Interviewer: The target is a YqcC family protein: MRRGVRLGELLLDLEAALRKAALWESQPPDPQALASTEPFCIDTLDFCQWLQFVFLPRMHEILDAGLPLPDKCAIAEMAEVHFAAVATSCDSVMQVLRRIDAVVAEKPGFPVRR

The starting antibody Fv, with its heavy chain (HC) and light chain (LC) each numbered sequentially, is: VH: QVQLVQSGAEVKKPGSSVKVSCKASGGTINDYFISWVRQAPGQGLEWMGWIAPFYGIANYAQKFQGRVIITADESSNTAYMELNSLKSEDTAVYYCAKQEDPFQELFSVGNRGGFDIWGQGTMVTVSS VL: DIVLTQTPLSLPVSLGDQASISCRSSQSLLLSYAFIYLHWYLQKPGQSPKLLIYKIFNRDSGVPDRFSGSGSGTDFTLKISRVEAEDLGVYFCSQMSLSPPATFGAGTKLELK

The predicted pose of the binder on its target:
Amino acid sequence: MRRGVRLGELLLDLEAALRKAALWESQPPDPQALASTEPFCIDTLDFCQWLQFVFLPRMHEILDAGLPLPDKCAIAEMAEVHFAAVATSCDSVMQVLRRIDAVVAEKPGFPVRR
Amino acid sequence: QVQLVQSGAEVKKPGSSVKVSCKASGGTINDYFISWVRQAPGQGLEWMGWIAPFYGIANYAQKFQGRVIITADESSNTAYMELNSLKSEDTAVYYCAKQEDPFQELFSVGNRGGFDIWGQGTMVTVSS
Amino acid sequence: DIVLTQTPLSLPVSLGDQASISCRSSQSLLLSYAFIYLHWYLQKPGQSPKLLIYKIFNRDSGVPDRFSGSGSGTDFTLKISRVEAEDLGVYFCSQMSLSPPATFGAGTKLELK
């Protein structure tokens, strides 16, 4: 199965996991929050909002256009820090994020700078 | 501090080709997406295509497919745009413009959008 | 291709006036796979375009705070609170996603009455 197809399925699994954990919002944030210039929109979005409104749409755009993937994305490391700070158990979200990181890392891609 | 310096004005006959250069300084051309945008006299801006040298990919507006070739040479830190089969309608100022690598934005800090640095423009006149 | 429609095409002003320029996109820039890639440029006479505002709201370095951008979805606005002589020229909105092509509005000429 092509890596892009598997990754697309994992992005759908991520949406499903977020919905099941009640971390999926029905309304988007204000457009100004989405236009943040800080990494991960850390000044305007919570991490799960960033997953829903920035990460998922950007990854879908990359896959739909056949654009290159990075060498790694390390999203699960970010998620571990976030979920350690909250009382919520999100094992299914974490499992999907680790699989996404693993699929991205299967082949050389563009190096992530900094 | 990044600058894009373009080659000089050219006068060409219909049916010929032109190749405009765009040399980067204060930065590395491989780090950028370089677009070519043209402006006919008294008219607006028209995007022609871009090159992402780091990834080895280029894309062109459908209007220019088959007539335009965009390349980059890392050793000279220079991008090129070649437009073939010139017509009088191709008379315009041709700009190169850079943007920060949008793929890096998702996975690292790189927060300016749009074409943040433009070359000075190259007038290409096509007349018989 | 995403069509950007600017209004007005010509905007005569006196110095000190407030100015407002509209850009409307043929499809939403915010609701699908949208990152906000709507930008504003100023092209002064005889010069290259210069980035003014990126990602709808953000002033580029050195851009005075009398410039502000707003909007969402399909409707976007650039405002100048007090027009100065250095603000005269042609304003372009643009969009660019990861998928080509980038497109520009036709431009709005800000000029003295």
């Amino acid at each position: 199965m092509r890596r892009g197809v598997r990754l697309g399925e994992l992005l759908l699994d991520l949406e499903a996991a977020l919905r099941k954990a009640a971390l999926w919002e029905s309304q988007p944030p204000d457009p100004q929050a989405l236009a943040s210039t800080e990494p991960f929109c850390i000044d305007t979005l919570d991490f799960c909002q960033w997953l829903q409104f920035v990460f998922l749409p950007r990854m879908h755009e990359i896959l739909d256009a056949g654009l290159p993937l990075p060498d790694k994305c390390a999203i699960a490391e970010m998620a571990e820090v976030h979920f350690a700070a909250v009382a919520t158990s999100c094992d299914s979200v974490m499992q999907v994020l680790r699989r996404i990181d693993a699929v991205v890392a299967e082949k050389p891609g563009f190096p992530v700078r900094r | 501090q990044v600058q894009l310096v373009q080659s000089g004005a050219e006068v060409k006959k219909p049916g010929s080709s032109v190749k405009v250069s765009c040399k980067a300084s204060g930065g590395t051309i491989n780090d950028y997406f370089i677009s070519w945008v043209r402006q006919a006299p008294g008219q607006g801006l028209e995007w022609m295509g871009w090159i992402a040298p780091f990834y080895g990919i280029a894309n062109y507006a459908q209007k220019f497919q088959g007539r335009v070739i965009i390349t980059a040479d890392e050793s000279s830190n220079t991008a090129y745009m070649e437009l073939n089969s010139l017509k009088s309608e191709d008379t315009a100022v041709y700009y190169c413009a850079k943007q920060e690598d949008p793929f890096q934005e998702l996975f690292s800090v790189g927060n300016r959008g749009g074409f943040d640095i433009w070359g000075q423009g190259t007038m290409v006149t096509v007349s018989s | 291709d995403i069509v950007l429609t600017q209004t007005p095409l010509s905007l005569p002003v006196s110095l000190g006036d407030q100015a407002s320029i509209s850009c409307r996109s043929s499809q939403s820039l915010l609701l699908s796979y949208a990152f906000i890639y709507l930008h504003w440029y100023l092209q002064k006479p005889g010069q290259s375009p210069k980035l003014l505002i990126y990602k709808i709201f953000n002033r580029d370095s050195g851009v005075p705070d009398r410039f502000s951008g707003s909007g969402s979805g399909t409707d976007f606005t650039l405002k100048i609170s007090r027009v100065e002589a250095e603000d005269l020229g042609v304003y372009f909105c643009s969009q660019m996603s990861l998928s080509p092509p980038a497109t520009f509005g036709a431009g709005t000429k800000l000029e003295l009455k």

Designer: All structures and binding effects here are computed predictions, not measurements.

Interviewer: The first design makes HC N111Y and LC F57Q. HC Asn111 rests on target Thr37, and LC Phe57 covers target Pro31, Gln32 and Ala35. What happens?

Designer: It is predicted to bind more weakly than the start, which remains the template. The model cannot place it reliably, so the new contacts are unknown. Glutamine may cover that small helical patch less well than an aromatic ring, but either edit could be responsible.

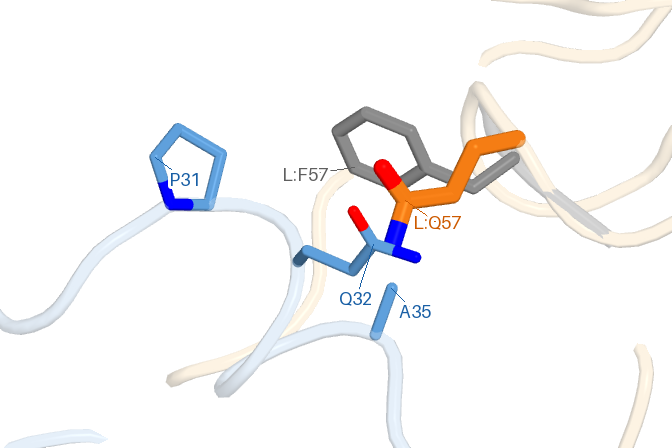
LC F57Q overlaid on the template pose by target Pro31, Gln32 and Ala35, with the old side chain gray, the new orange and target residues blue. Throughout, dashed lines are the polar contacts of just the one model drawn; the description keeps to bonds found in a majority of the models.

Interviewer: What about HC Q104D with LC Y37F? HC Gln104 hydrogen-bonds to the target backbone at Pro111 and Arg113, and LC Tyr37 to target Arg58.

Designer: The pair is predicted to be neutral, so the template stays. The aspartate only grazes target Arg113, while the phenylalanine settles against target Leu34 and Ala35. HC Asn30 gains a backbone hydrogen bond to target Arg113, so new contacts may offset the lost ones.

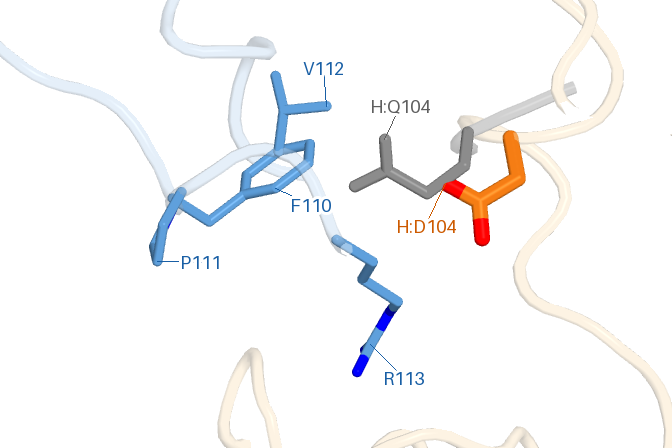
HC Q104D with target Phe110, Pro111, Val112 and Arg113.

Interviewer: Next come HC D31V, HC Q104L and LC Y54Q. HC Asp31 forms a salt bridge with target Arg113, which HC Gln104 also holds, and framework residue LC Tyr54 touches target Thr37.

Designer: Predicted affinity falls, and no dependable pose emerges. Valine and leucine side chains offer neither charge nor hydrogen bonds, so removing two polar partners of target Arg113 together may be costly. The LC edit could also contribute.

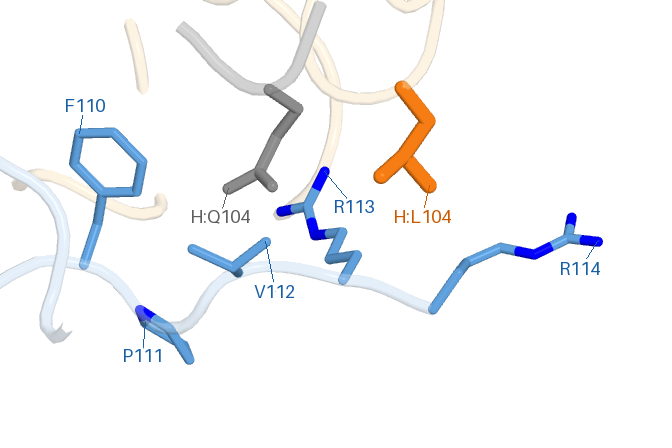
HC Q104L overlaid on the template pose, with target residues Phe110 through Arg114.

Interviewer: And LC Y33K, Y54Q and L98R? Besides the contact with target Thr37, these involve LC Tyr33, on target Pro57 and His60, and LC Leu98, on target Glu61 and Leu67.

Designer: This design is less likely to bind, by the model, and its placement is uncertain. Three packing side chains become polar or charged at once, which may sacrifice too much nonpolar contact.

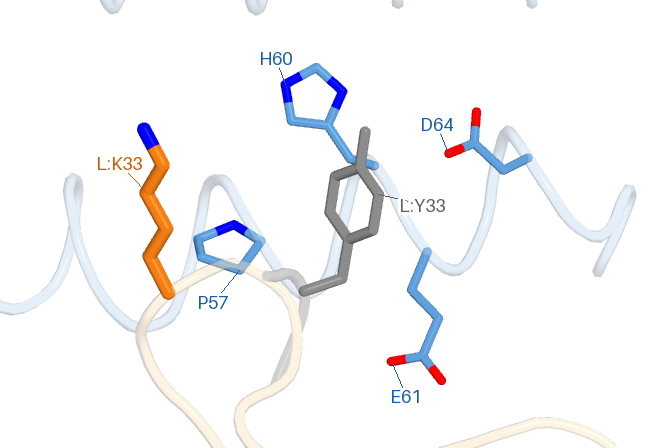
LC Y33K overlaid on the template pose, with target Pro57, His60, Glu61 and Asp64.

Interviewer: How do HC F103M, LC Y37W and LC F57K fare? HC Phe103, in CDR-H3, lies against target Leu67 and Phe110. LC Tyr37 bonds to target Arg58, and LC Phe57 covers the target's Pro31 patch.

Designer: They are predicted to be deleterious together. Without a trustworthy pose, I can only suggest that tryptophan crowds its site or that lysine suits the largely nonpolar patch poorly.

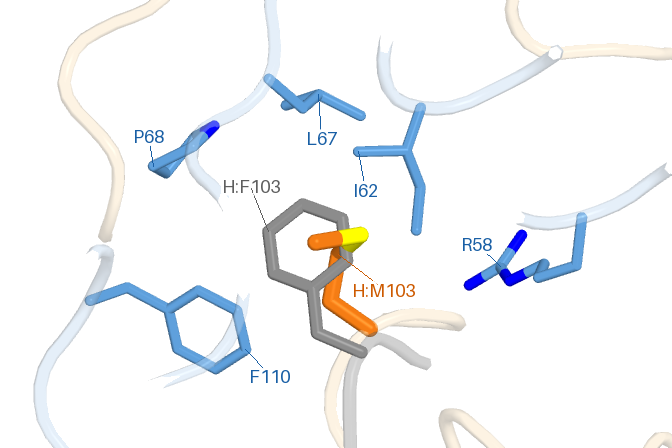
HC F103M with target Arg58, Ile62, Leu67, Pro68 and Phe110.

Interviewer: Consider HC Y55R, HC E105R and LC I36L. HC Tyr55 meets target Pro68 and Phe110, HC Glu105 forms a salt bridge with target Arg58, and LC Ile36 touches target Leu34 and Ala35.

Designer: That is a predicted loss, with the geometry unresolved. The charge reversal is a natural suspect, since it would put an arginine opposite target Arg58, though no design isolates it.

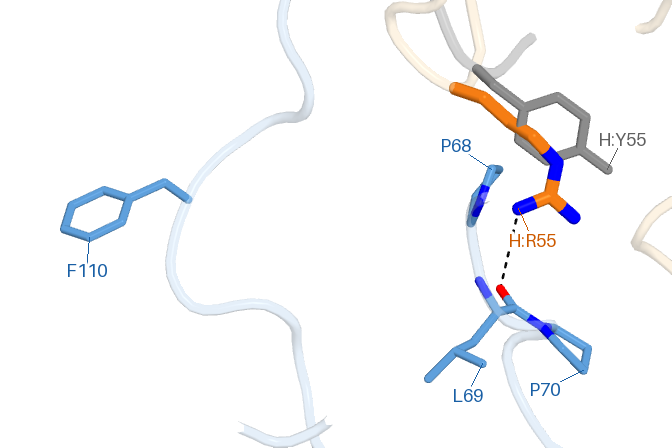
HC Y55R with target Pro68, Leu69, Pro70 and Phe110.

Interviewer: What of HC F54Y, F103A and Q104I? Both phenylalanines touch target Phe110, with HC Phe54 also on target Pro111, and the glutamine bonds to the neighboring target backbone.

Designer: Predicted affinity is about unchanged, and the template is kept. The pose shifts: the tyrosine hydrogen-bonds to target Arg113, the alanine meets target Pro70, and the isoleucine finds no lasting partner. HC Phe33 and HC Trp50 now cover target Leu67, perhaps compensating for the missing ring.

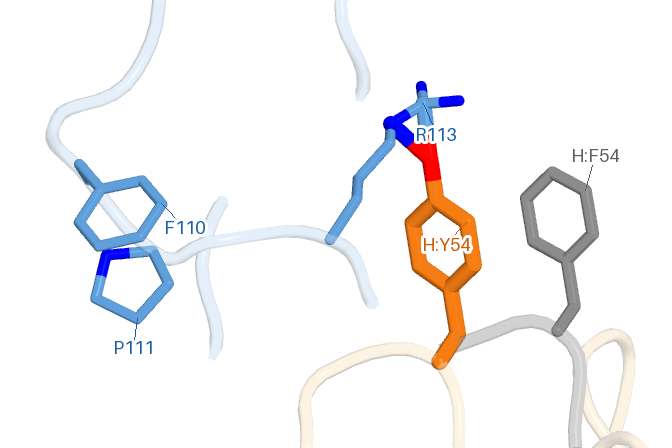
HC F54Y with target Phe110, Pro111 and Arg113.

Interviewer: Then there are HC F103Y, LC F35L and LC F57S. The old rings sit, respectively, on target Leu67 and Phe110, on target Val54 and Arg58, and on the target's Pro31 patch.

Designer: The model predicts weaker binding and settles on no clear arrangement. Serine may be too small to cover the patch, although the other edits cannot be excluded.

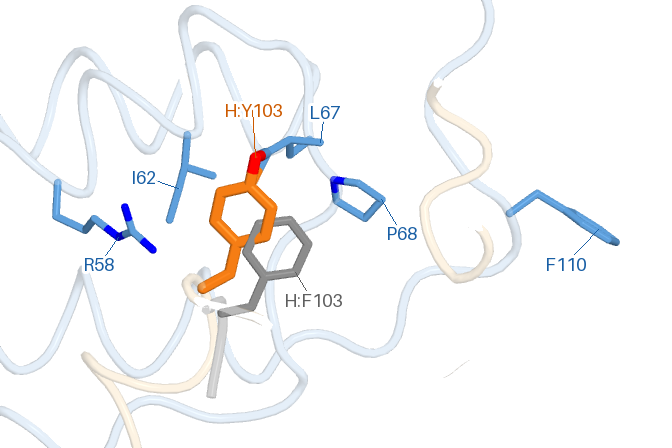
HC F103Y with target Arg58, Ile62, Leu67, Pro68 and Phe110.

Interviewer: Suppose the edits are HC N111Q and LC F57L, again at the contacts with target Thr37 and the Pro31 patch?

Designer: Predicted affinity drops, with no reliable complex to inspect. Glutamine keeps the amide and leucine stays hydrophobic, so side-chain length or shape may matter at one or both positions.

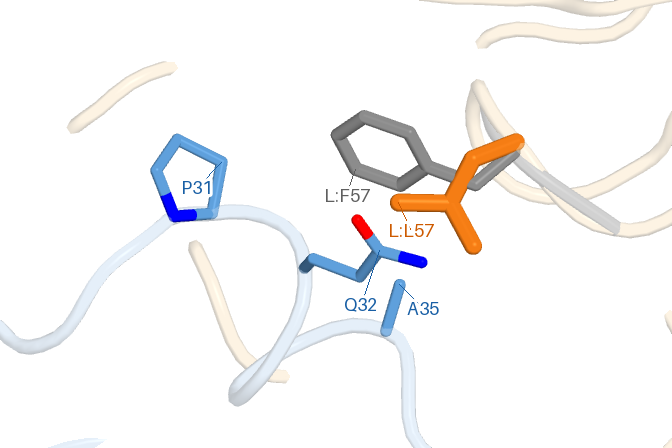
LC F57L overlaid on the template pose, with target Pro31, Gln32 and Ala35.

Interviewer: And HC Y55R with HC N111E, replacing the tyrosine on target Pro68 and Phe110 and the asparagine on target Thr37?

Designer: The combination is predicted to be deleterious, and its contacts cannot be read with confidence. Arginine may replace aromatic packing poorly, or glutamate may be unwelcome near target Glu38.

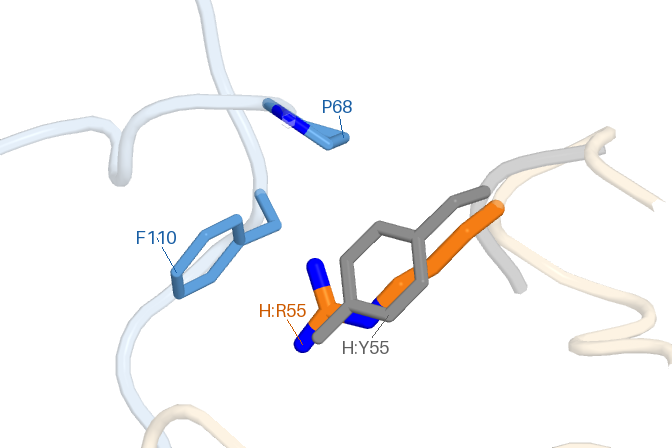
HC Y55R overlaid on the template pose, with target Pro68 and Phe110.

Interviewer: In CDR-L3, what do LC S99A and P100R do? LC Ser99 only brushes target Glu61, and LC Pro100 has no consistent target contact.

Designer: This design is predicted to bind more tightly and becomes the template. The alanine nestles against target Glu61 and hydrogen-bonds to it through its own backbone. The arginine has no stable partner, and LC Leu98 loses contact with target Leu67. Replacing proline may let the loop present its backbone better, but the two edits cannot be separated.

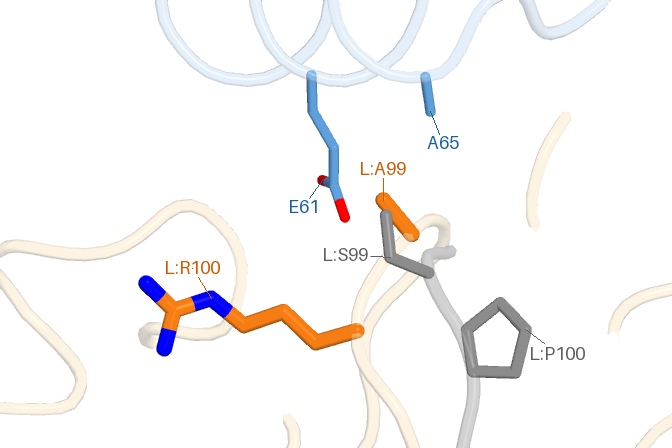
LC S99A and LC P100R with target Glu61 and Ala65.

Interviewer: On that template come LC I36S and F57S. LC Ile36 touches target Leu34, while LC Phe57 still covers target Pro31, Gln32 and Ala35.

Designer: The predicted loss is large, and no credible pose remains. Two small polar side chains probably strip away much of the hydrophobic contact with this short target helix.

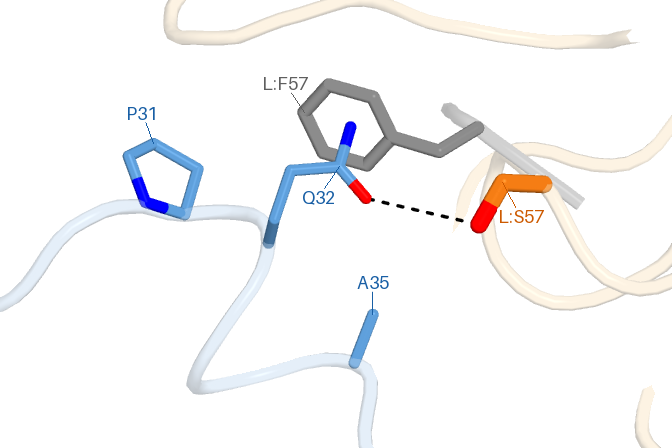
LC F57S with target Pro31, Gln32 and Ala35.

Interviewer: How about HC F107Q, LC Y33R and LC F35L? In the template, HC Phe107 contacts target Pro70, Cys73, Phe110 and Val112. LC Tyr33 lies on target Pro57, His60 and Glu61, and LC Phe35 on target Leu34 and Val54.

Designer: Predicted affinity rises sharply, making this the template. LC Arg33 keeps contact with target His60, forms a salt bridge with target Asp64 and bonds backbone to backbone with target Glu61. LC Leu35 rests on target Val54 and Arg58, its backbone also bonding to target Glu61. HC Gln107 retains only target Val112.

The added polar bonds to this acidic stretch of helix plausibly explain the gain, but the credit belongs to the set. LC F35L, and a positive charge at LC position 33, each appear earlier in designs predicted to bind more weakly.

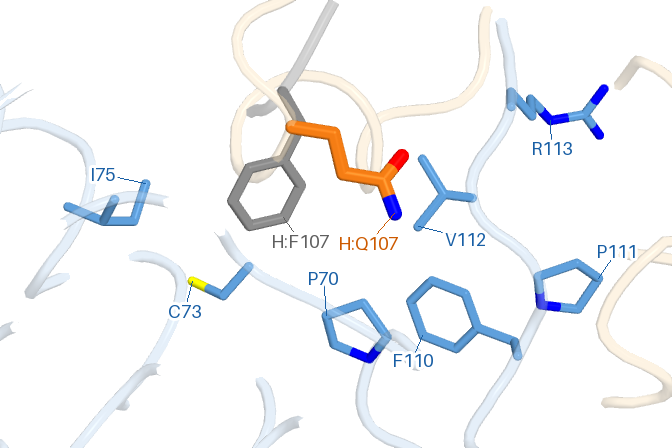
HC F107Q with target Pro70, Cys73, Ile75 and Phe110 through Arg113.

Interviewer: What follows from HC F54D, D101E and S108A? HC Phe54 now lies on target Pro111 and Arg113, HC Asp101 forms a salt bridge with that arginine, and HC Ser108 touches target Phe40.

Designer: Binding is predicted to weaken. The new aspartate just skims target Arg114, and the other two residues hold no regular contact. HC Asn30 and HC Asp31 also lose their bonds to target Arg113. Dismantling that cluster probably outweighs the packing gained around target Leu67, Pro68 and Pro70.

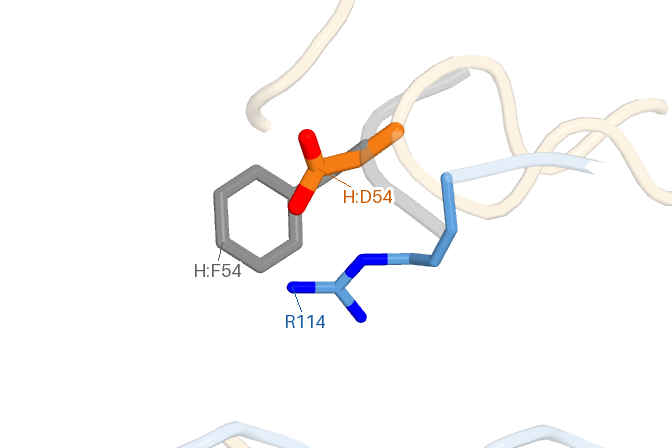
HC F54D with target Arg114, the template overlaid on the new pose.

Interviewer: And HC G110K with LC S32G? HC Gly110 lightly touches target Thr37, Glu38 and Pro39, and LC Ser32 is similarly loose against target Leu56, Pro57 and His60.

Designer: By the model, this design is less likely to bind. The lysine forms a salt bridge with target Glu38, but packing against target Pro28, Val112 and Arg113 is lost elsewhere. The new charge pair may not repay those losses, and glycine may loosen CDR-L1.

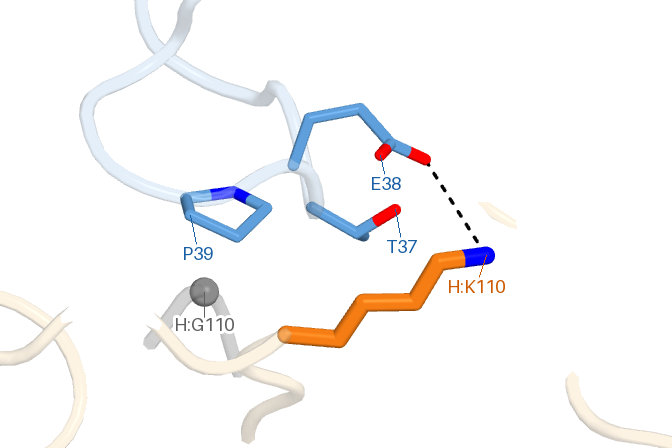
HC G110K with target Thr37, Glu38 and Pro39.

Interviewer: Which design is best overall?

Designer: The one carrying HC F107Q with LC Y33R, F35L, S99A and P100R, which is predicted to bind far more tightly than the start: VH: QVQLVQSGAEVKKPGSSVKVSCKASGGTINDYFISWVRQAPGQGLEWMGWIAPFYGIANYAQKFQGRVIITADESSNTAYMELNSLKSEDTAVYYCAKQEDPFQELQSVGNRGGFDIWGQGTMVTVSS VL: DIVLTQTPLSLPVSLGDQASISCRSSQSLLLSRALIYLHWYLQKPGQSPKLLIYKIFNRDSGVPDRFSGSGSGTDFTLKISRVEAEDLGVYFCSQMSLARPATFGAGTKLELK

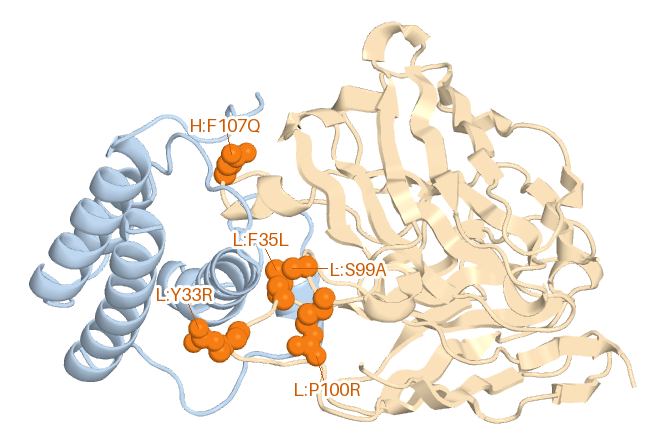
The final complex, with the target pale blue, the binder pale orange and side chains that differ from the start as orange spheres.

Interviewer: So what does this target want from a binder?

Designer: The predictions favor polar partners for its acidic helix face. LC Arg33 pairs with target Asp64, while CDR-L1 and CDR-L3, including LC Leu35, Ala99 and now Arg100, offer backbone hydrogen bonds to target Glu61. They also favor acids opposite the target's arginines: HC Glu105 for Arg58, and HC Asp31 and Asp101 for Arg113.

Hydrophobic contact completes the modelled interface, with HC Leu106 on target Phe55, Met59 and Ile62, aromatic rings at HC positions 54 and 55, and LC Phe57 on the target's Pro31 patch. HC positions 103, 104 and 107 appear more adaptable.

Because every edit comes with others, these preferences are inferences. The predictions argue against replacing LC Phe57 or HC Asn111, reversing the charge facing target Arg58, or giving up the contacts around target Arg113 for a new one elsewhere.